Designing a minibinder against a ribosomal subunit interface protein

The target is a ribosomal subunit interface protein from a Patescibacteria bacterium, and the sequence shown may be just one domain of it.

Target sequence: MNIYFQTKSVEINQREKNFMAHRLYLFNTFFSWDTNAYIDIERTRPSHHGDDLYYVSIKIDDPQNQYFTEEYQENIRKAFDQAYRDMFRVVRSHRNKSRNLARRAGAKIKKLLKKRR

Starting minibinder, 68 residues: PTDDELREALRKASAKGSLALEAGEPNADGRADAMVFVLDENGDVIQYMAYNLLTARQIEIIREAVAQ

Folding the sequences together gives this model.
């Protein structure tokens, strides 16, 4: 998995980037070796007087599908942790659905091949 | 990946910056996980390349690319 960071209005040290990159390591078991993942991190401001919100999004590119999760939280770690959990849930749910569709398609093709000319 | 696919990925990464390797401990089958860091001229990581269950040969391929 190739992992890329983009930041806006926020500074993130390499230790924090390394932590996030290592967390995405678990998704290697679901994707091909050359899958691309993008982590976007932004410090945002509410429209009213309040504390800053932090935005984190995770995008994982598959040739057939794109997975995307995003979160706004009071700090980067919380936003990342939540976006990560959401990503894990979305990827597992879609993976189970895709296997069921592939099995049904395979059975349909076998049925068609069994038909006499 | 195949050894040739790994070499090609490392060649492309080396064109962007210098490489650094973090290799995990080998498992019972002698395979290890690895992270390759692609560094710009300032030492900032511009890309992370995460691999799992690489052979000892594949880890050595990465070490050779890092040494260049």
């Amino acid at each position: 998995m190739n992992i890329y960071f983009q930041t806006k209005s926020v500074e993130i040290n390499q230790r924090e980037k390394n932590f996030m990159a290592h967390r995405l390591y678990l998704f290697n078991t679901f994707f091909s070796w050359d899958t691309n993942a993008y982590i976007d991190i932004e410090r945002t401001r509410p429209s009213h007087h309040g504390d800053d919100l932090y935005y984190v999004s995770i995008k994982i590119d598959d040739p057939q599908n794109q997975y995307f999760t995003e979160e706004y939280q009071e700090n980067i770690r919380k936003a990342f942790d939540q976006a990560y959990r959401d990503m894990f849930r979305v990827v597992r749910s879609h993976r189970n659905k895709s296997r069921n569709l592939a099995r049904r398609a395979g059975a349909k093709i076998k049925k068609l091949l069994k038909k006499r000319r | 990946p195949t050894d040739d696919e790994l070499r090609e990925a490392l060649r492309k990464a080396s064109a962007k910056g210098s490489l650094a390797l973090e290799a995990g401990e080998p498992n019972a089958d002698g395979r290890a996980d690895a992270m390759v860091f692609v560094l710009d001229e300032n030492g900032d990581v511009i890309q992370y390349m995460a691999y799992n269950l690489l052979t000892a040969r594949q880890i050595e391929i990465i070490r050779e690319a890092v040494a260049q």

The site on the target combines a strand (M1 to F5), one face of a helix (Q14, K17, N18, A21, H22, Y25, N28 and T29) and the loop residue W33. The binder's third strand pairs with the target strand through the backbones of Y48 and A50, while its second strand sets M35 against the target helix. Binder P1, E5 and A9 gather around target W33.

All structures and binding effects described here are computed by a model, and none is measured in a laboratory. Mutations always refer to the binder. Each variant is made from, and compared with, the best design so far, called the working design.

Variant 1. Relative to the working design, E5G+Y48S+Y51K is predicted to bind worse. The model cannot place this binder reliably, so only the old contacts offer clues. Binder Y48 lies among target F5, K17, N18 and A21, a space that serine could hardly fill. Glycine also removes the side chain touching target W33, and either loss may contribute.

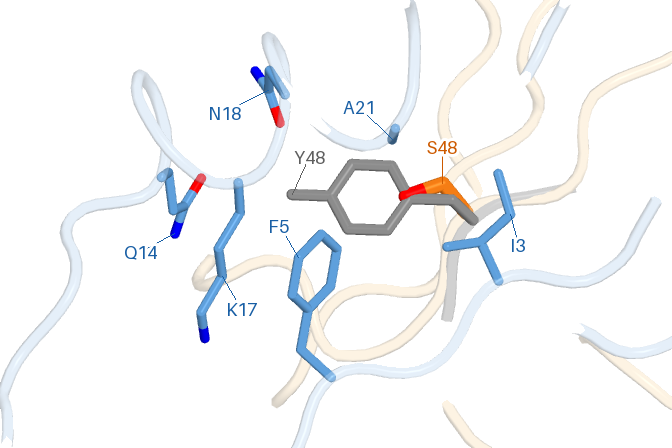
Y48S, with the variant laid onto the earlier pose, shows the old side chain in gray, the new one in orange and target residues including F5, K17, N18 and A21 in blue. In every panel, a dashed line is a polar contact in that particular model; the description keeps to bonds found in a majority of the models.

Variant 2. The short version for P1Y+Q47W+Y48S: likely no change in predicted binding. The binder, however, docks differently. Its W47 lies along target P63 to Q66, S48 pairs with the backbone of target Q64 and Q66, and Y1 meets target F68. This tie therefore does not show that the original site tolerates these mutations, and they are not kept.

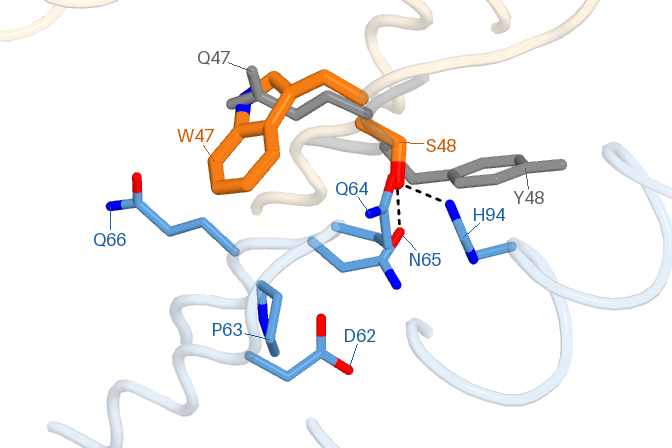
Y48S and Q47W appear near target P63 to Q66 and H94, with the old binder laid onto the new pose.

Variant 3. Here Q47M+A50E lowers predicted binding, and no dependable complex emerges. Binder Q47 normally hydrogen-bonds to target N2 and Y4, which methionine is poorly equipped to do. Binder A50 sits against target Y25 while pairing with M1, so a larger, charged side chain may be hard to accommodate there.

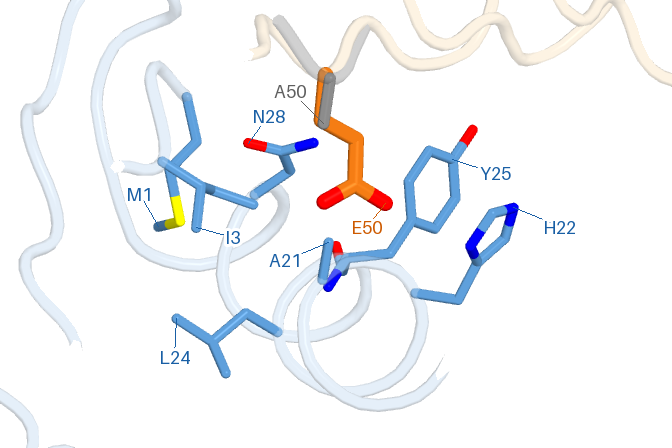
A50E is shown near target M1, I3, Y25 and N28, with the variant laid onto the earlier pose.

Variant 4. The E5V+D33W variant is scored against the working design, and its predicted binding is judged worse. Its placement is uncertain. The original binder E5 touches target W33, and binder D33 touches target Y25. Valine suits a helix less well than glutamate, and tryptophan may crowd the loop, but these explanations cannot be separated.

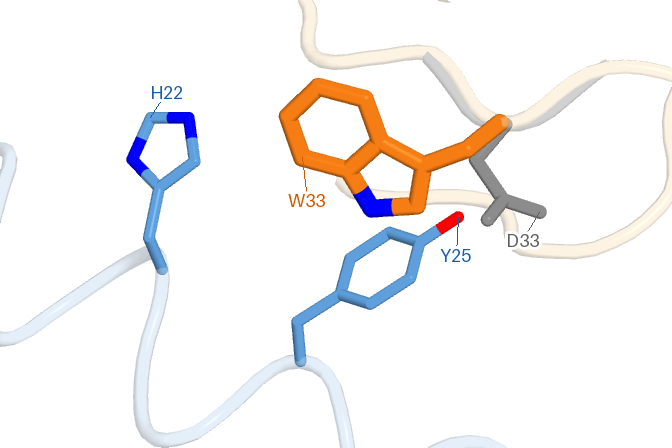
D33W is shown beside target H22 and Y25, with the variant laid onto the earlier pose.

Variant 5. Once E22G+F37K is in the sequence, affinity is expected to be much higher. Binder position 22 gives up its hydrogen bond to target H22, and K37 only grazes target Q14 and N18. New hydrogen bonds form elsewhere, from the binder's V45 backbone to target K17 and from binder Y48 to the backbone of target N18. Replacing phenylalanine with a flexible, polar lysine may let the binder settle better against this polar stretch, though neither mutation is tested alone. Both enter the working design.

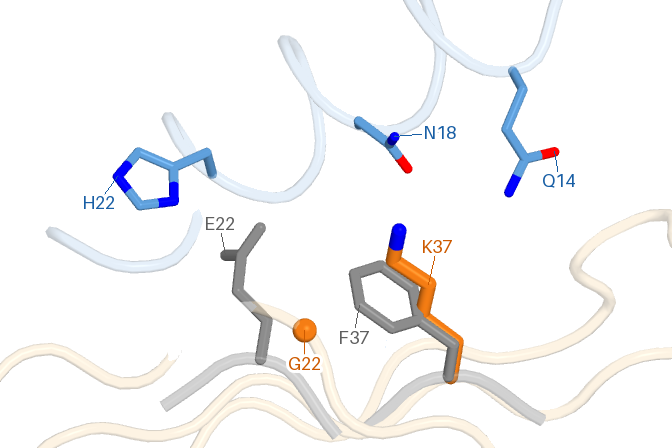
E22G and F37K are shown with target Q14, N18 and H22.

Variant 6. Relative to the working design, M35F+N52H probably binds worse in the model. Binder F35 retains contact with target A21 and H22 and reaches Y25 as well. Binder H52 hydrogen-bonds to target Y25 in place of N28, and the backbone bond from binder Y51 to Y25 disappears. The extra rings may disturb the fit around that target tyrosine.

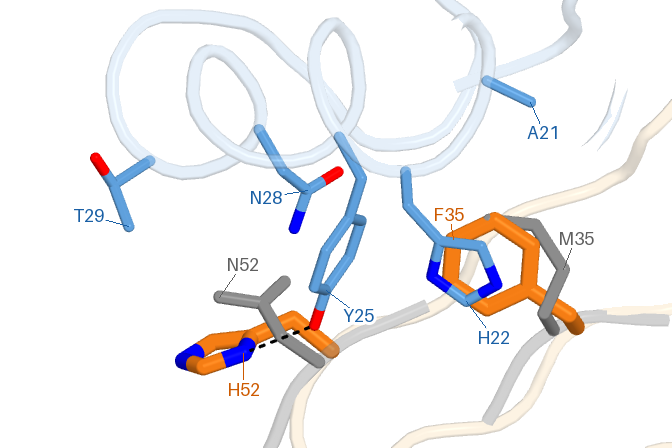
N52H and M35F are shown with target A21, H22, Y25, N28 and T29.

Variant 7. The short version for P1S+Y48I: predicted binding is likely much worse. The model finds no convincing arrangement. Binder Y48 supplies both a broad ring and hydrogen bonding to target N18, and isoleucine's side chain offers neither. That is a plausible cause, although P1S also alters a contact with target W33.

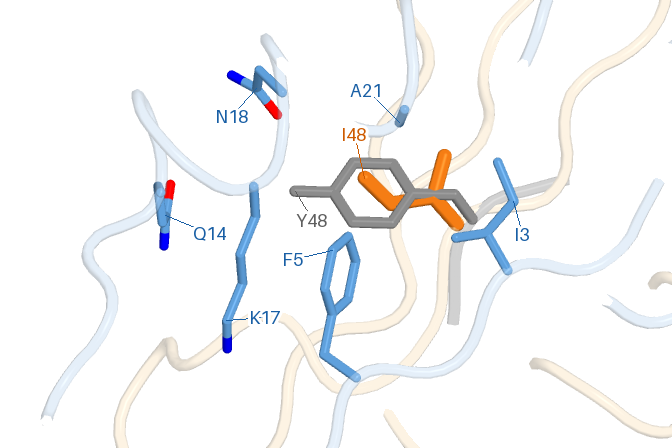
Y48I is shown among target I3, F5, K17, N18 and A21.

Variant 8. Here A9I+K37N+D44E sharply lowers predicted binding and leaves the docking unresolved. Binder A9 touches target W33, where a branched side chain might not fit. Binder K37 and D44 only skim the target near Q14, so the old contacts say little about why the drop is so large.

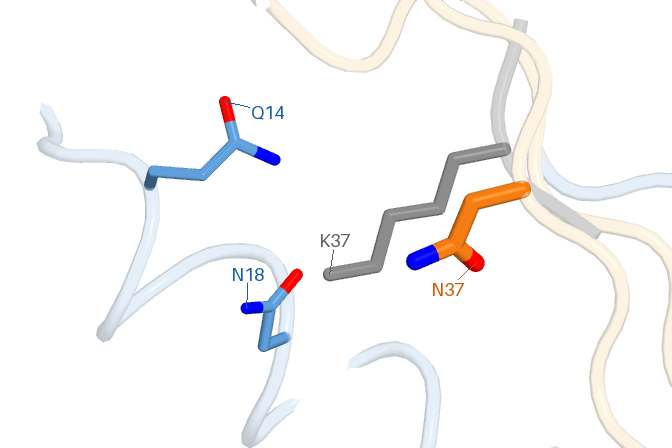
K37N is shown near target Q14 and N18.

Variant 9. Scored against the working design, Y48W+Y51T is judged much worse in predicted binding. Binder W48 preserves the strand pairing, the surrounding contacts and a hydrogen bond to target N18, but loses the bond to that residue's backbone. Binder T51 no longer touches target W33 or bonds to Y25. The bonds from binder V45 to target K17 and binder N52 to target N28 also vanish, suggesting a loosening at both ends of the helix face.

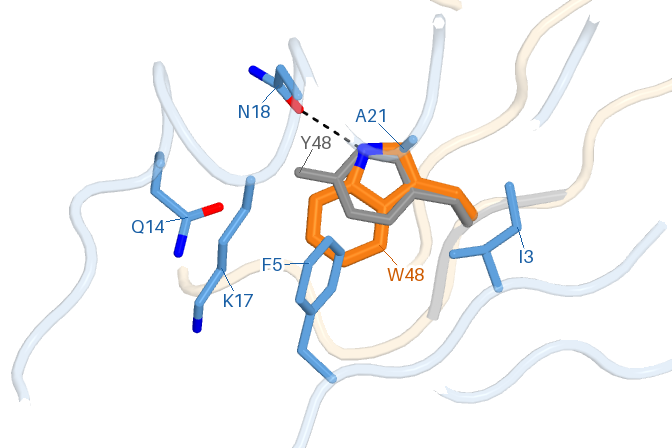
Y48W is shown among target I3, F5, K17, N18 and A21.

Variant 10. With M35H+I46L+Y48R in the sequence, affinity is expected to be far lower. No trustworthy pose is found. Binder positions 35 and 48 both cover target A21, and making them more polar probably suits that nonpolar spot badly. Arginine would also bring positive charge near target K17. The original binder I46 has only marginal contact.

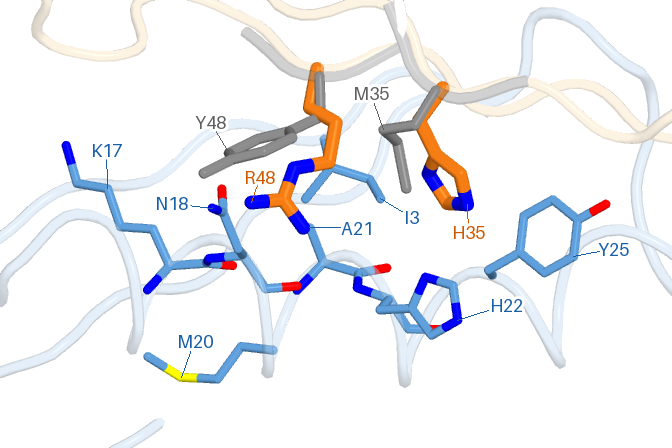
Y48R and M35H appear near target K17, N18, A21 and H22, with the variant laid onto the earlier pose.

Variant 11. Relative to the working design, P1M+E5Q+A20S is predicted to bind about the same. Binder M1 and Q5 still rest against target W33, and S20 has no consistent target contact. Binder Y48 gains a hydrogen bond to target Q14, while binder A9 leaves W33 and binder N52 loses its bond to target N28. These shifts may offset one another, and the working design is unchanged.

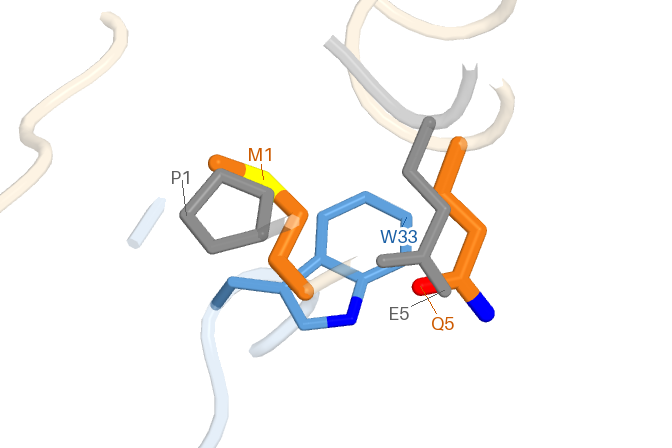
P1M and E5Q are shown around target W33.

Variant 12. The short version for D33N+M35E+Q47E: much worse binding is predicted. The complex cannot be modelled with confidence. Glutamate puts a charge where binder M35 covers target A21. At binder position 47 it retains glutamine's shape but cannot donate a hydrogen bond, which may matter beside target N2 and Y4. D33N also changes a hydrogen-bonding partner of target Y25.

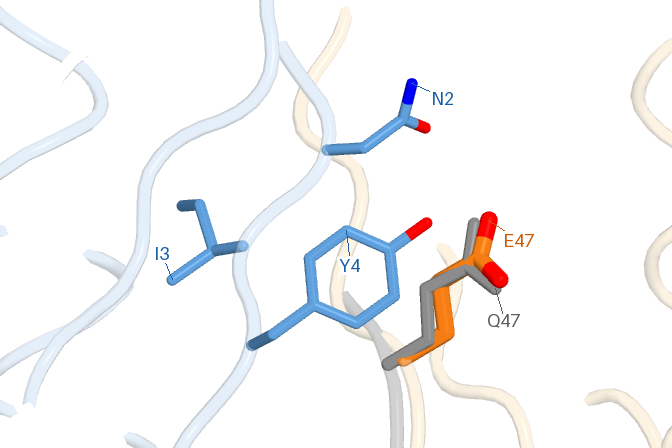
Q47E is shown near target N2, I3 and Y4, with the variant laid onto the earlier pose.

Variant 13. Here A20S+G22E+Y51F raises predicted binding. The restored binder E22 hydrogen-bonds to target H22 again, and the binder's A34 backbone gains a bond to target Y25. Binder F51 keeps tyrosine's contacts with target Y25 and W33, so the hydroxyl appears dispensable, while S20 stays out of the interface. All three mutations are carried forward, with no way to divide the credit. The return of glutamate hints that F37K drove the gain in variant 5.

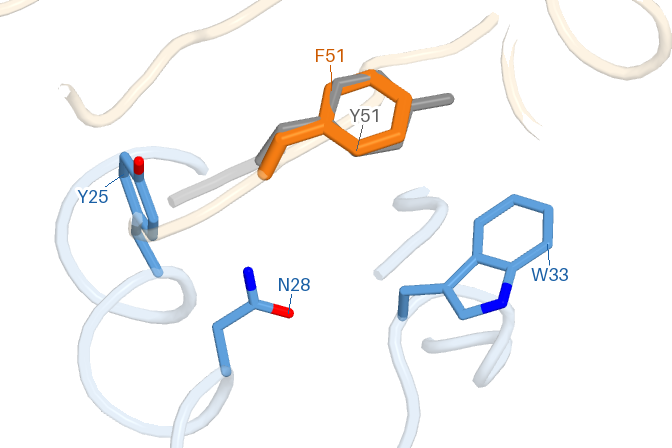
Y51F is shown with target Y25, N28 and W33.

Variant 14. When Y48D+N52T is scored against the working design, its predicted binding is judged far worse. The model settles on no reliable pose. Aspartate would leave a short, charged group where the binder's tyrosine ring meets target I3, F5 and A21. Threonine may also fail to reach target N28 as binder N52 does.

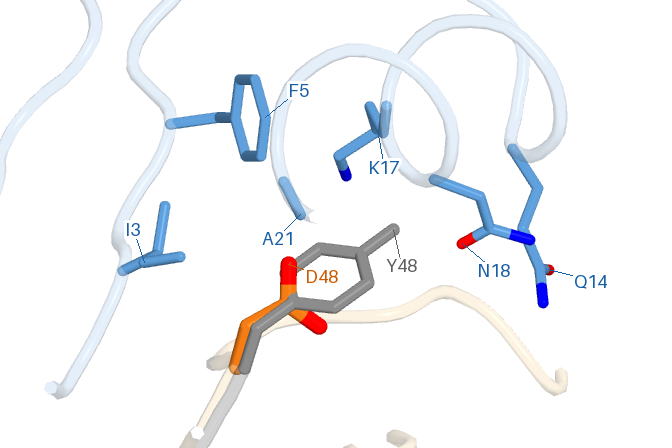
Y48D appears among target I3, F5, N18 and A21, with the variant laid onto the earlier pose.

Variant 15. Once A34W+M35I is in place, affinity is expected to be much lower. Binder W34 makes no lasting target contact, and the backbone bond to target Y25 is gone. Binder I35 touches target H22 but no longer A21. Binder Y48 also loses contact with target I3, and binder N52 its bond to target N28. Added bulk and branching on the second strand may unseat the neighbouring contacts.

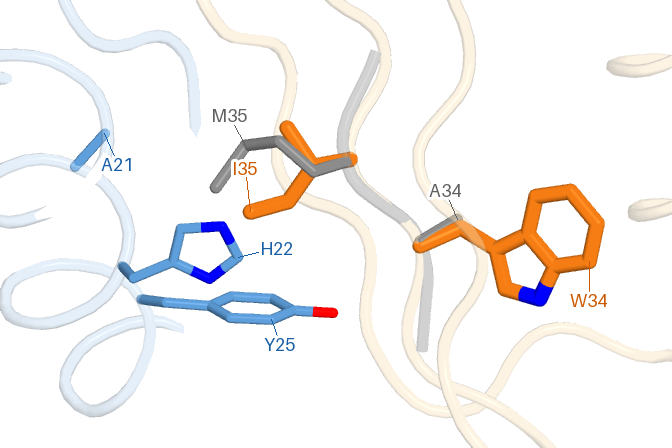
M35I and A34W are shown with target A21, H22 and Y25.

Variant 16. Relative to the working design, Y48D+F51W is predicted to bind far worse. The binder moves, with D48 pairing with target Q64 and Q66 and hydrogen-bonding to H94, and W51 meeting target F68. Variant 2 goes to the same region, which suggests that a small polar residue at binder position 48 cannot hold the original site.

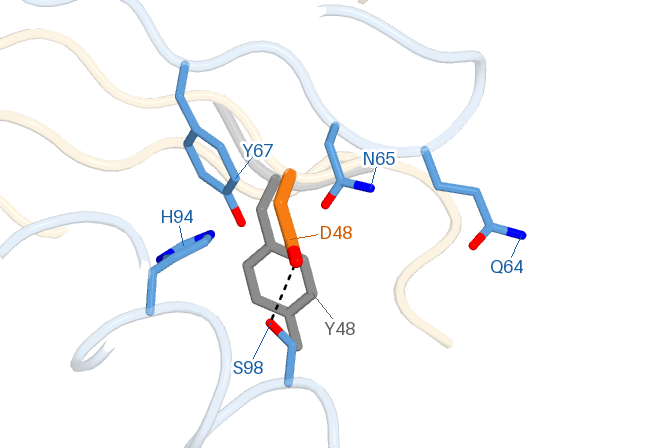
Y48D appears near target Q64, Y67 and H94, with the old binder laid onto the new pose.

Variant 17. The short version for D33L+Y48F+N52Y: likely worse binding, as modelled. Binder F48 keeps the strand pairing and ring contacts but, lacking a hydroxyl, no longer hydrogen-bonds to target N18. Binder L33 still touches target Y25, whereas Y52 shifts to target N28 and T29 and forms no hydrogen bond. New bonds from binder K37 to target N18 and from the V45 backbone to target Q14 apparently do not compensate.

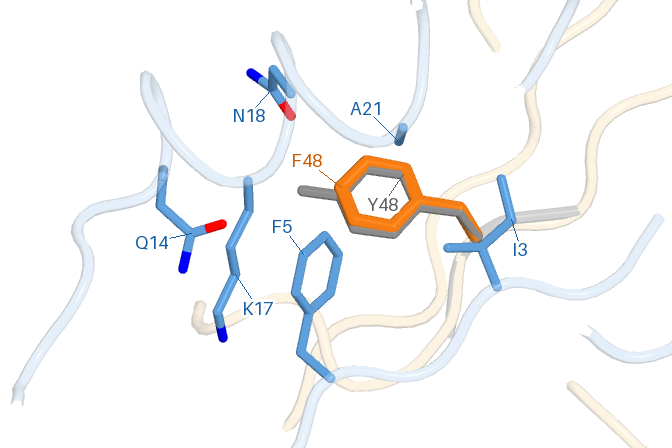
Y48F is shown among target I3, F5, K17, N18 and A21.

Variant 18. Here E5G+K16V lowers predicted binding. Binder G5 scarcely reaches target W33, and V16 loses the lysine's faint contact with target Y4. Binder Y48 gains a bond to target Q14, but binder A34 loses its bond to target Y25. Both new residues favor a helix less than the old ones, so a less stable binder helix may contribute.

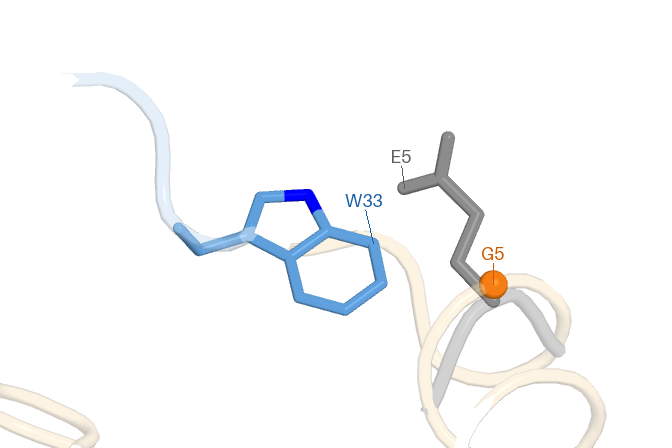
E5G is shown beside target W33.

The best design overall is variant 13, which differs from the start by A20S+F37K+Y51F. It has a confidently modelled interface and is predicted to bind far better than the starting binder.

Final sequence: PTDDELREALRKASAKGSLSLEAGEPNADGRADAMVKVLDENGDVIQYMAFNLLTARQIEIIREAVAQ

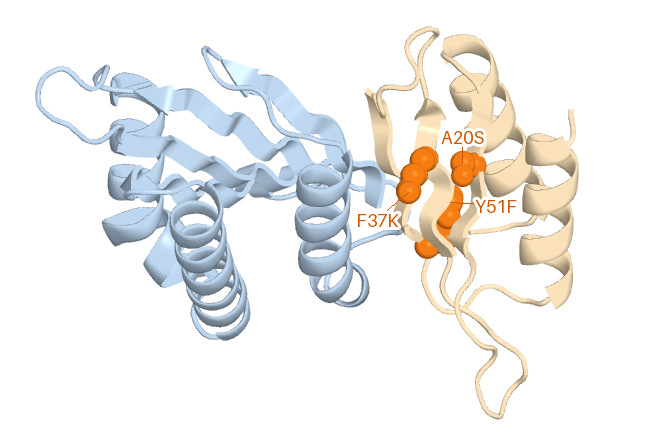
The final complex shows the target in pale blue, the binder in pale orange and the side chains that differ from the start as orange spheres.

The predictions favor a binder that pairs with the target's first strand and covers the adjacent helix, although every variant combines mutations and each individual preference is an inference. Tyrosine at binder position 48 appears central, with its ring against target I3, F5, K17 and A21 and its hydroxyl bonding to N18. Beside it, the model favors glutamine at 47 for target N2 and Y4, a small alanine at 50, and a flexible, nonpolar methionine at 35 over target A21 and H22.

Around target Y25 and N28, compact binder residues fare best: D33, A34 and N52. Target W33 is well served by an aromatic residue at binder position 51, a side chain with some reach at 5, and alanine at 9. The favored design also has lysine at 37, on the polar rim, and glutamate at 22, facing target H22.

The changes to avoid, by these predictions, are replacing binder Y48, putting charge at 35, 47 or 50, adding bulk around target Y25, and introducing glycine or valine into the binder's first helix.